# Side-chain replacements in a nanobody against a Vibrio CENP-V/GFA domain protein

The surface that the nanobody covers on its target, a CENP-V/GFA domain-containing protein from Vibrio, consists of several strands and their adjoining loops, with hydrophobic, polar and charged side chains close together. All structures and outcomes described here are computed, not measured.

Target sequence: MANTGKCLCGNVSLTVESVTGEVLACHCQSCRRWASGAFMPFNAGESIALDGVDSIKIHQSSDHGERAFCSNCGSSLYFFYKPDSTYMVSTGLFEDTSSFSLTKQIFTEEKPSFYELS

Starting nanobody sequence: EVQLVESGGGLVQPGGSLRLSCAASGRISDNFLGGWYRQAPGKGRELVAGIILSNGLKGYADSVKGRFTISRDNAKNTLYLQMNSLRPEDTAVYYCAFKNIFVGDPDERDYSYWGQGTLVTVSS

Folding the sequences together gives this model.
């Protein structure tokens, strides 16, 4: 299903209501520590559906943000931004990426010089 | 110290409904996943339905989607499982559990609470 992604081991599946295709890259240090590169999610809005919740762990990385990941394989699932109740879902969960386009980069002042994104 | 008491199990015919309840004796932090697990004879324990207490997200096993509904009553510290359209394959001991899913508190890492279980038998 085009709206459903899976973690690396398959224990967790994540379904979104719609995929806008607009992907952002976040270069902040927290995202780089988590993803070993820019974290590149899309905005899934206020609601997502999960399968395999028994394999989900959450790290509250700041007062405003929660980072969910698979406890079996470590795959990043989403960053939840509490003030807006917004799920920023990892694009890496999805096999079909044909609708995805990198449209925004944030925290570029924190981006290390060893890489560039176009 | 939190104790969990399940209730609502029993014998029911195929197509019937049951509602399981899990009452907690004390406060459960929003850092937990509240879940219903089941174990059929000769099988491992599997997650049937879960709710992430901090944000209310719910997840269900494929075998029960559309038939079972998990819910929580915050005021009463109670977790529910509404089971509709029951099938013989749903026969199992059902356990409620709360598992800490927030990392970063080393004193409470991997902590979980489990109930004693309640038997659900679906048979004609």
């Amino acid at each position: 299903m085009a709206n459903t992604g899976k973690c690396l081991c398959g224990n967790v599946s994540l379904t979104v209501e719609s995929v806008t295709g607009e992907v952002l890259a976040c270069h902040c240090q927290s995202c780089r520590r988590w993803a070993s590169g820019a974290f590149m999610p899309f905005n899934a809005g206020e609601s997502i559906a999960l399968d395999g919740v028994d394999s989900i762990k959450i790290h509250q990385s700041s007062d405003h943000g929660e980072r969910a990941f698979c406890s079996n394989c470590g795959s990043s699932l989403y960053f939840f931004y509490k003030p807006d109740s917004t799920y920023m879902v990892s694009t890496g969960l999805f096999e079909d990426t044909s609708s995805f386009s990198l449209t925004k980069q944030i925290f570029t002042e924190e981006k290390p010089s060893f890489y560039e994104l176009s | 110290e939190v104790q969990l008491v399940e209730s609502g199990g029993g014998l029911v015919q195929p197509g019937g409904s049951l509602r399981l309840s899990c009452a907690a004796s004390g406060r459960i932090s929003d850092n937990f996943l509240g879940g219903w697990y089941r174990q059929a004879p000769g099988k491992g324990r599997e997650l049937v339905a879960g709710i992430i207490l901090s944000n209310g997200l719910k997840g269900y096993a494929d075998s029960v989607k559309g038939r079972f509904t998990i819910s929580r009553d915050n005021a009463k510290n109670t977790l529910y499982l509404q089971m509709n359209s029951l099938r013989p394959e749903d026969t199992a001991v059902y356990y409620c559990a709360f598992k800490n899913i927030f990392v970063g508190d080393p004193d409470e890492r991997d902590y979980s609470y489990w109930g004693q279980g309640t038997l659900v038998t679906v048979s004609s």

Numbering is sequential along each chain and follows no antibody scheme. Each variant carries one replacement and is compared with the incumbent, the best design so far. Initially this is the starting nanobody, which has no reliably predicted position on the target.

## Tyrosine in place of Ile101

Binder Ile101 lies in CDR3, and its contacts in the starting design cannot be assigned. With tyrosine here, the predicted grip on the target is looser than before. The larger aromatic residue leaves the placement uncertain, so no contact explains the loss. Isoleucine stays.

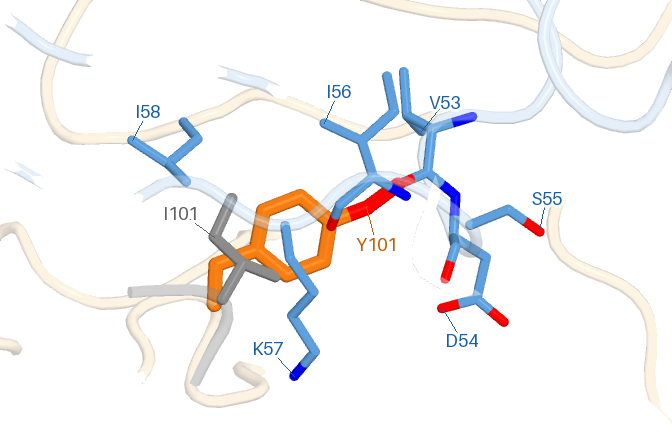
Tyrosine (orange) in place of binder Ile101 (gray), with target residues Val53 through Ile58 in blue. The close-ups each come from a single predicted structure, whose polar contacts are dashed; only those that persist from model to model count as bonds in the text.

## Serine in place of Lys99

Binder Lys99, near the start of CDR3, also has no established partner. Serine is predicted to weaken binding. It removes a long, positively charged side chain, but without a dependable model of the complex the cause remains open. Lysine is retained.

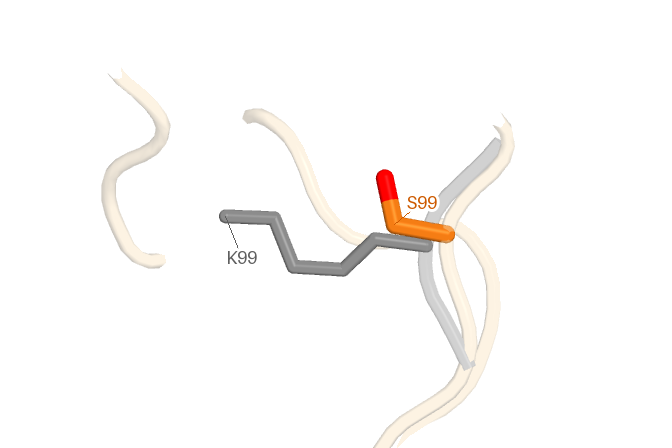
Serine in place of binder Lys99, with the old binder laid onto the new pose and no target residue near enough to be drawn.

## Methionine in place of Gly50

Binder Gly50 sits at the beginning of CDR2, with no known target contact. Taken alone, the methionine variant is expected to bind less tightly than the incumbent. Its position is also unresolved, and whether the added bulk causes crowding cannot be established. Glycine stays.

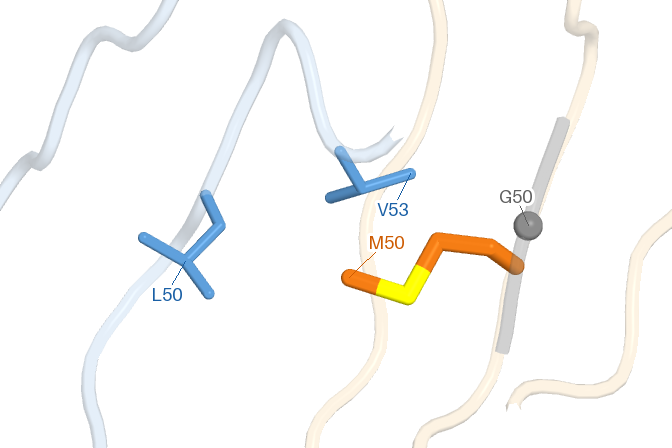
Methionine in place of binder Gly50, shown with target Leu50 and Val53.

## Arginine in place of Phe102

Binder Phe102 is an aromatic CDR3 residue whose partners are undefined at this stage. Against the incumbent, arginine likely ties on predicted binding. It only grazes target Ile58 and Gln60, perhaps too lightly to give an advantage, and is not carried forward.

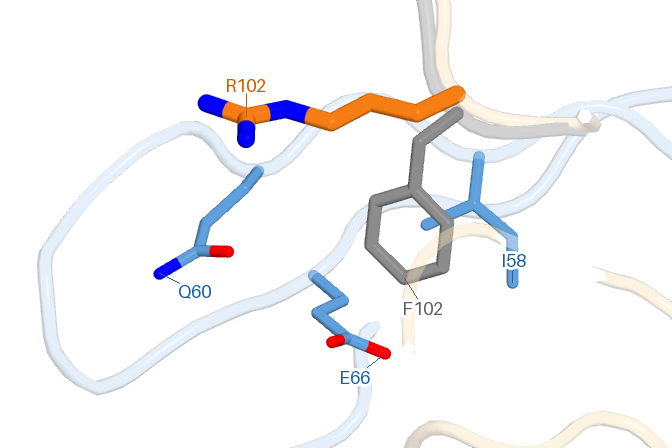
Arginine in place of binder Phe102, shown with target Ile58, Gln60 and Glu66.

## Leucine in place of Phe102

Here the same binder phenylalanine, still without assigned contacts, becomes a smaller aliphatic residue. The leucine variant's computed grip is looser than before. No trustworthy placement emerges to explain the difference, and phenylalanine remains.

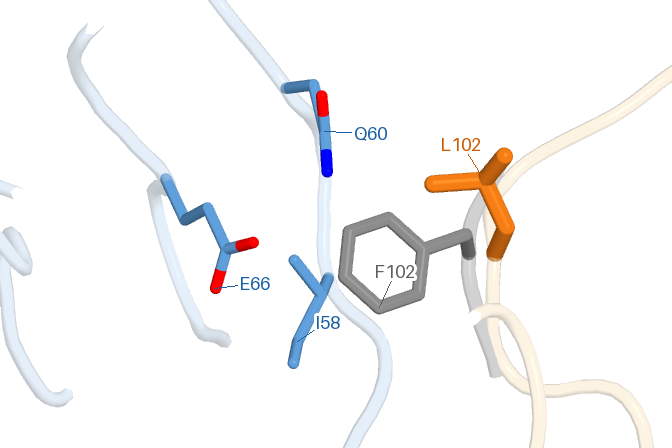
Leucine in place of binder Phe102, shown with target Ile58, Gln60 and Glu66.

## Arginine in place of Ile52

Binder Ile52 is a hydrophobic CDR2 residue with no defined contacts in the incumbent. Arginine weakens predicted binding. A long, charged side chain is a poor chemical substitute for isoleucine, though the complex is too uncertain to confirm this as the cause. The incumbent is unchanged.

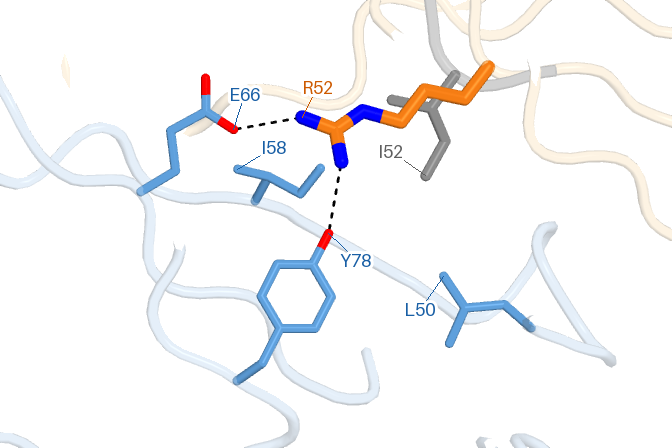
Arginine in place of binder Ile52, shown with target Leu50, Ile58, Glu66 and Tyr78.

## Alanine in place of Leu57

Binder Leu57, further along CDR2, likewise has no identifiable partner. On its own, alanine is predicted to make the nanobody bind far more tightly than the incumbent.

The nanobody now takes a defined position, with Ala57 nestled against target Ile48, Leu50 and Tyr87. A methyl group seems to suit this hydrophobic patch, whereas leucine may be too bulky to let CDR2 approach. This variant becomes the incumbent.

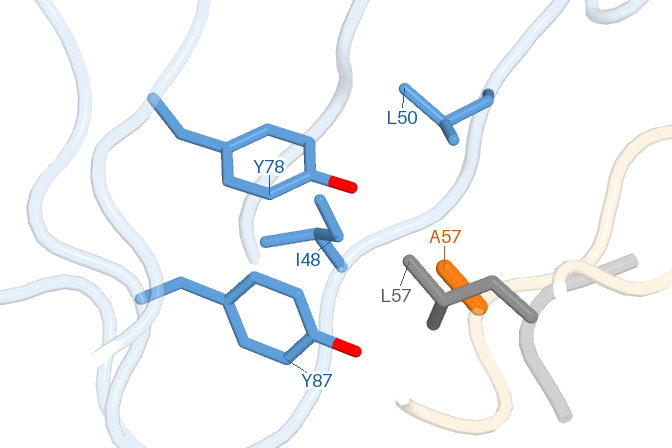
Alanine in place of binder Leu57, shown with target Ile48, Leu50, Tyr78 and Tyr87.

## Tryptophan in place of Leu33

Binder Leu33, in CDR1, rests against Val53 in a target loop. Compared with the incumbent, tryptophan loses heavily on predicted binding.

Trp33 still touches Val53 but finds no new partner, and the salt bridge between binder Lys65 and target Asp51 disappears. The large ring may shift the nanobody on this loop enough to separate the charges. Leucine is kept.

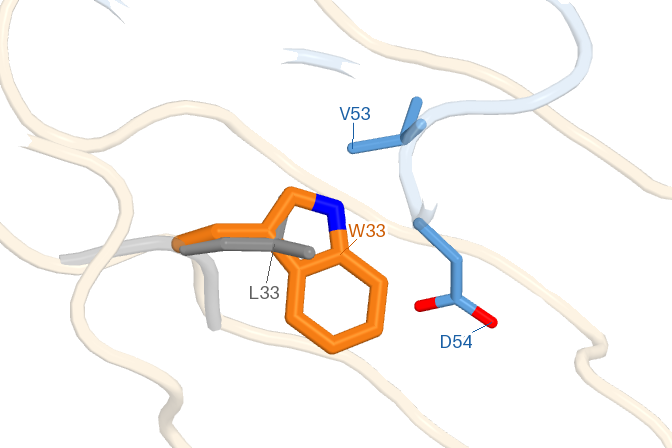
Tryptophan in place of binder Leu33, shown with target Val53 and Asp54.

## Arginine in place of Ser54

Binder Ser54, in CDR2, forms a hydrogen bond with target Glu66. The arginine variant's modelled grip is far looser than before.

Arg54 lies against Glu66, forms a salt bridge with it and hydrogen bonds to target Gln60, but it also approaches the like charge of target Lys82. Elsewhere, binder Ala57 loses contact with target Ile48 and Tyr87, and binder Phe102 with Gln60. Repulsion and disturbed packing probably outweigh the new ion pair. Serine stays.

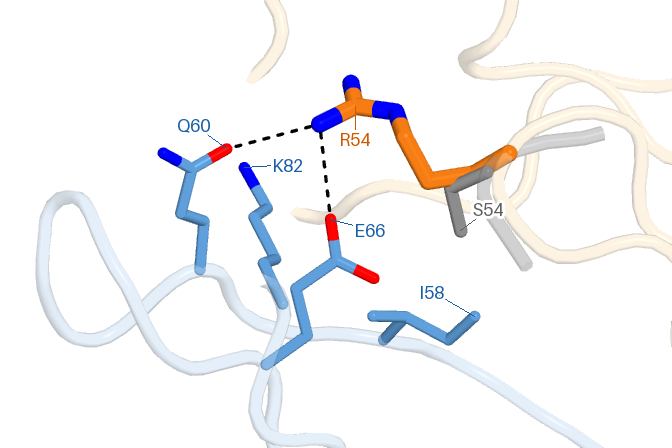
Arginine in place of binder Ser54, shown with target Ile58, Gln60, Glu66 and Lys82.

## Aspartate in place of Gly104

Binder Gly104, in CDR3, makes no consistent contact with the target. Aspartate strengthens predicted binding.

Asp104 sits against target His59 and Gln60, with hydrogen bonds to His59 and to the Gln60 backbone. Binder Asp110 also gains a salt bridge with target Lys57, while binder Val103 loses contact with target Phe69. The short carboxylate side chain appears to anchor CDR3 on polar groups that glycine leaves unused. The new incumbent carries both Ala57 and Asp104.

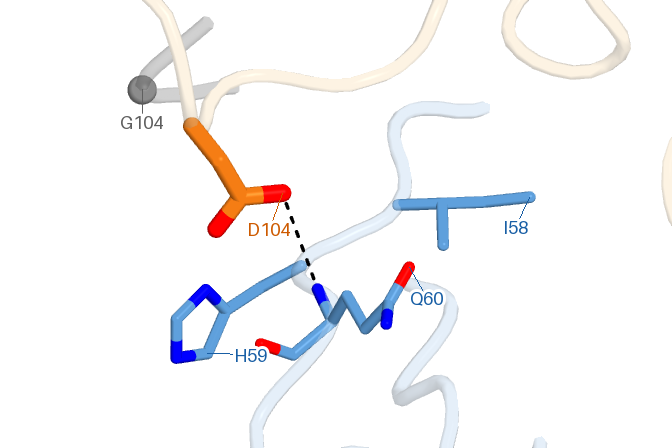
Aspartate in place of binder Gly104, shown with target Ile58, His59 and Gln60.

## Tyrosine in place of Phe102

In this incumbent, the ring of binder Phe102 lies across target Ile58, Gln60 and Glu66. Taken alone, the tyrosine variant is expected to bind less tightly.

Tyr102 keeps those contacts and adds a hydrogen bond to Glu66, and binder Gly59 gains a backbone hydrogen bond with target Leu50. However, binder Ser54 loses its own bond to Glu66. The new hydroxyl may compete with the serine, exchanging an interaction at some cost. Phenylalanine is retained.

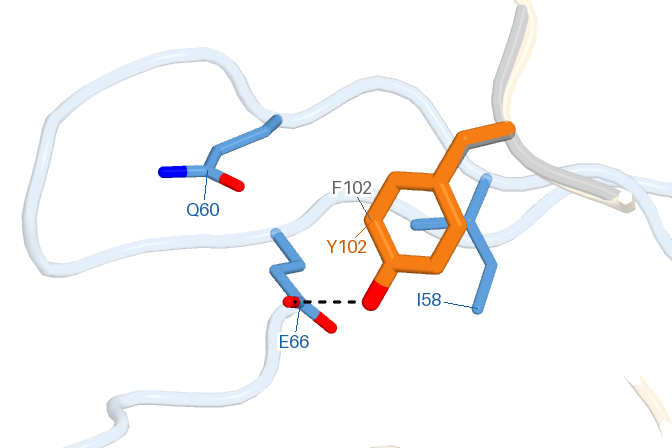
Tyrosine in place of binder Phe102, shown with target Ile58, Gln60 and Glu66.

## Methionine in place of Gly59

Binder Gly59, at the end of CDR2, brushes target Leu50 and Val53. Against the incumbent, methionine loses by a wide margin on computed binding.

The nanobody can no longer be placed reliably. Its backbone probably runs so close to the target here that a long side chain has no room. Glycine stays.

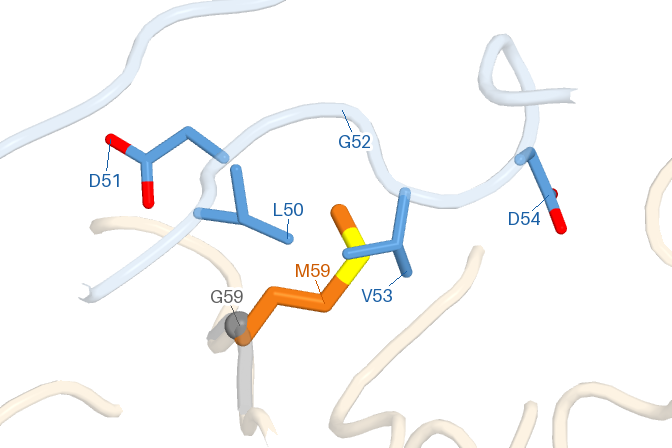
Methionine in place of binder Gly59, with the variant laid onto the earlier design's pose beside target Leu50 through Asp54.

## Serine in place of Asn55

Binder Asn55, in CDR2, contacts target Phe80 and Tyr87 and hydrogen bonds to target Tyr78 and Tyr87. Its backbone also bonds to Tyr87. The serine variant's predicted grip is about the same as before.

Ser55 gives up the bond to Tyr78 and preserves the other interactions, which suggests that this bond contributes little overall. The replacement is not adopted.

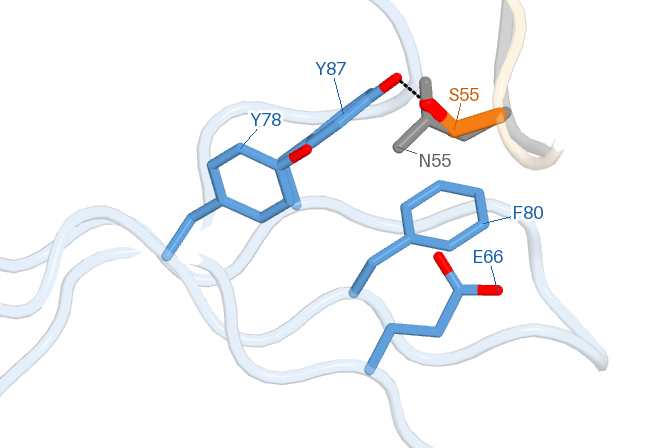
Serine in place of binder Asn55, shown with target Glu66, Tyr78, Phe80 and Tyr87.

## Isoleucine in place of Phe102

This replacement puts a branched aliphatic side chain where binder Phe102 meets target Ile58, Gln60 and Glu66. Isoleucine is computed to weaken binding.

Ile102 touches Ile58 and Gln60 but not Glu66, and binder Asp104 no longer rests against Gln60. A smaller aliphatic group seems to cover this surface less well than the flat ring, consistent with the earlier leucine result. Phenylalanine remains.

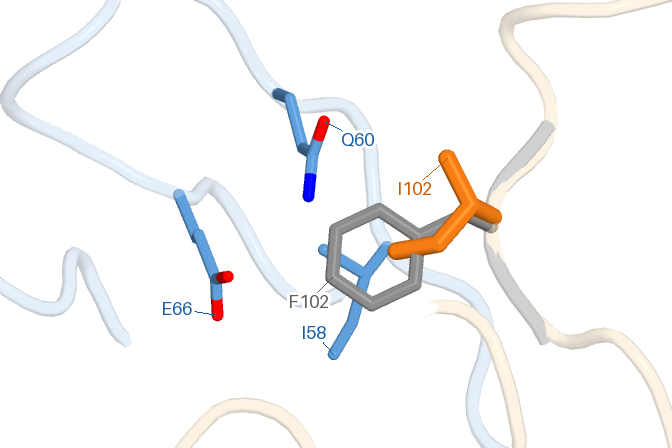
Isoleucine in place of binder Phe102, shown with target Ile58, Gln60 and Glu66.

## Glycine in place of Asn55

This replacement removes the side chain through which binder Asn55 engages target Tyr78, Phe80 and Tyr87. By itself, glycine is predicted to give tighter binding than the incumbent.

Gly55 keeps only the backbone hydrogen bond to Tyr87, but its neighbors gain contacts. Binder Ile52 meets target Ile56, binder Gly59 bonds backbone to backbone with target Leu50, and the backbone of binder Tyr60 bonds to target Asp51. Since shortening the side chain to serine brings no gain, the benefit may come from glycine's backbone freedom or its complete lack of bulk, either of which could let CDR2 settle closer. The replacement is carried forward.

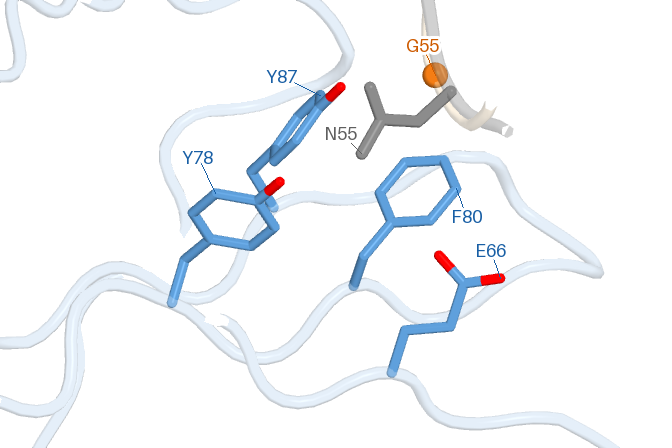
Glycine in place of binder Asn55, shown with target Glu66, Tyr78, Phe80 and Tyr87.

## The resulting design

The best design overall combines glycine in place of Asn55, alanine in place of Leu57 and aspartate in place of Gly104. It is predicted to bind far better than the starting nanobody, and its interface is modelled with confidence.

Final nanobody sequence: EVQLVESGGGLVQPGGSLRLSCAASGRISDNFLGGWYRQAPGKGRELVAGIILSGGAKGYADSVKGRFTISRDNAKNTLYLQMNSLRPEDTAVYYCAFKNIFVDDPDERDYSYWGQGTLVTVSS

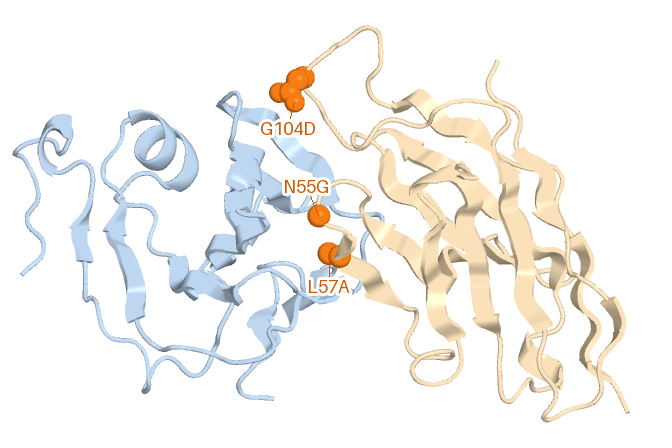
The whole final complex, with the target in pale blue, the binder in pale orange and the side chains that differ from the start as orange spheres.

## What the target wants from a binder

The predictions favor close backbone contact with two target strands. Binder Lys58 and Gly59 hydrogen bond to the backbone of target Leu50, while binder Ile101 and Val103 do the same at target Ile58.

In CDR2, small residues are favored: glycine at 55 beside target Tyr87, alanine at 57 against Ile48 and Leu50, and glycine at 59. Binder position 54 suits a short hydrogen-bond donor facing target Glu66. Medium-sized hydrophobic residues suit binder positions 33, 52 and 101, against target Val53, Ile56 and Ile58 respectively.

In CDR3, the models favor phenylalanine at 102, although arginine ties with it in the starting design, and aspartate at 104 against target His59 and Gln60. Salt bridges join binder Lys99 to target Asp54, Asp110 to target Lys57, and framework Lys65 to target Asp51. Framework Tyr37 and Leu47 also contact Asp54. Of these charged binder residues only Lys99 is varied, and the predictions prefer it to serine.

The predictions disfavor added bulk at binder positions 33, 50, 57, 59 and 101, arginine at 52 or 54, and leucine, isoleucine or tyrosine at 102. On this surface, a new salt bridge or hydrogen bond appears worthwhile only when it costs little in the contacts around it.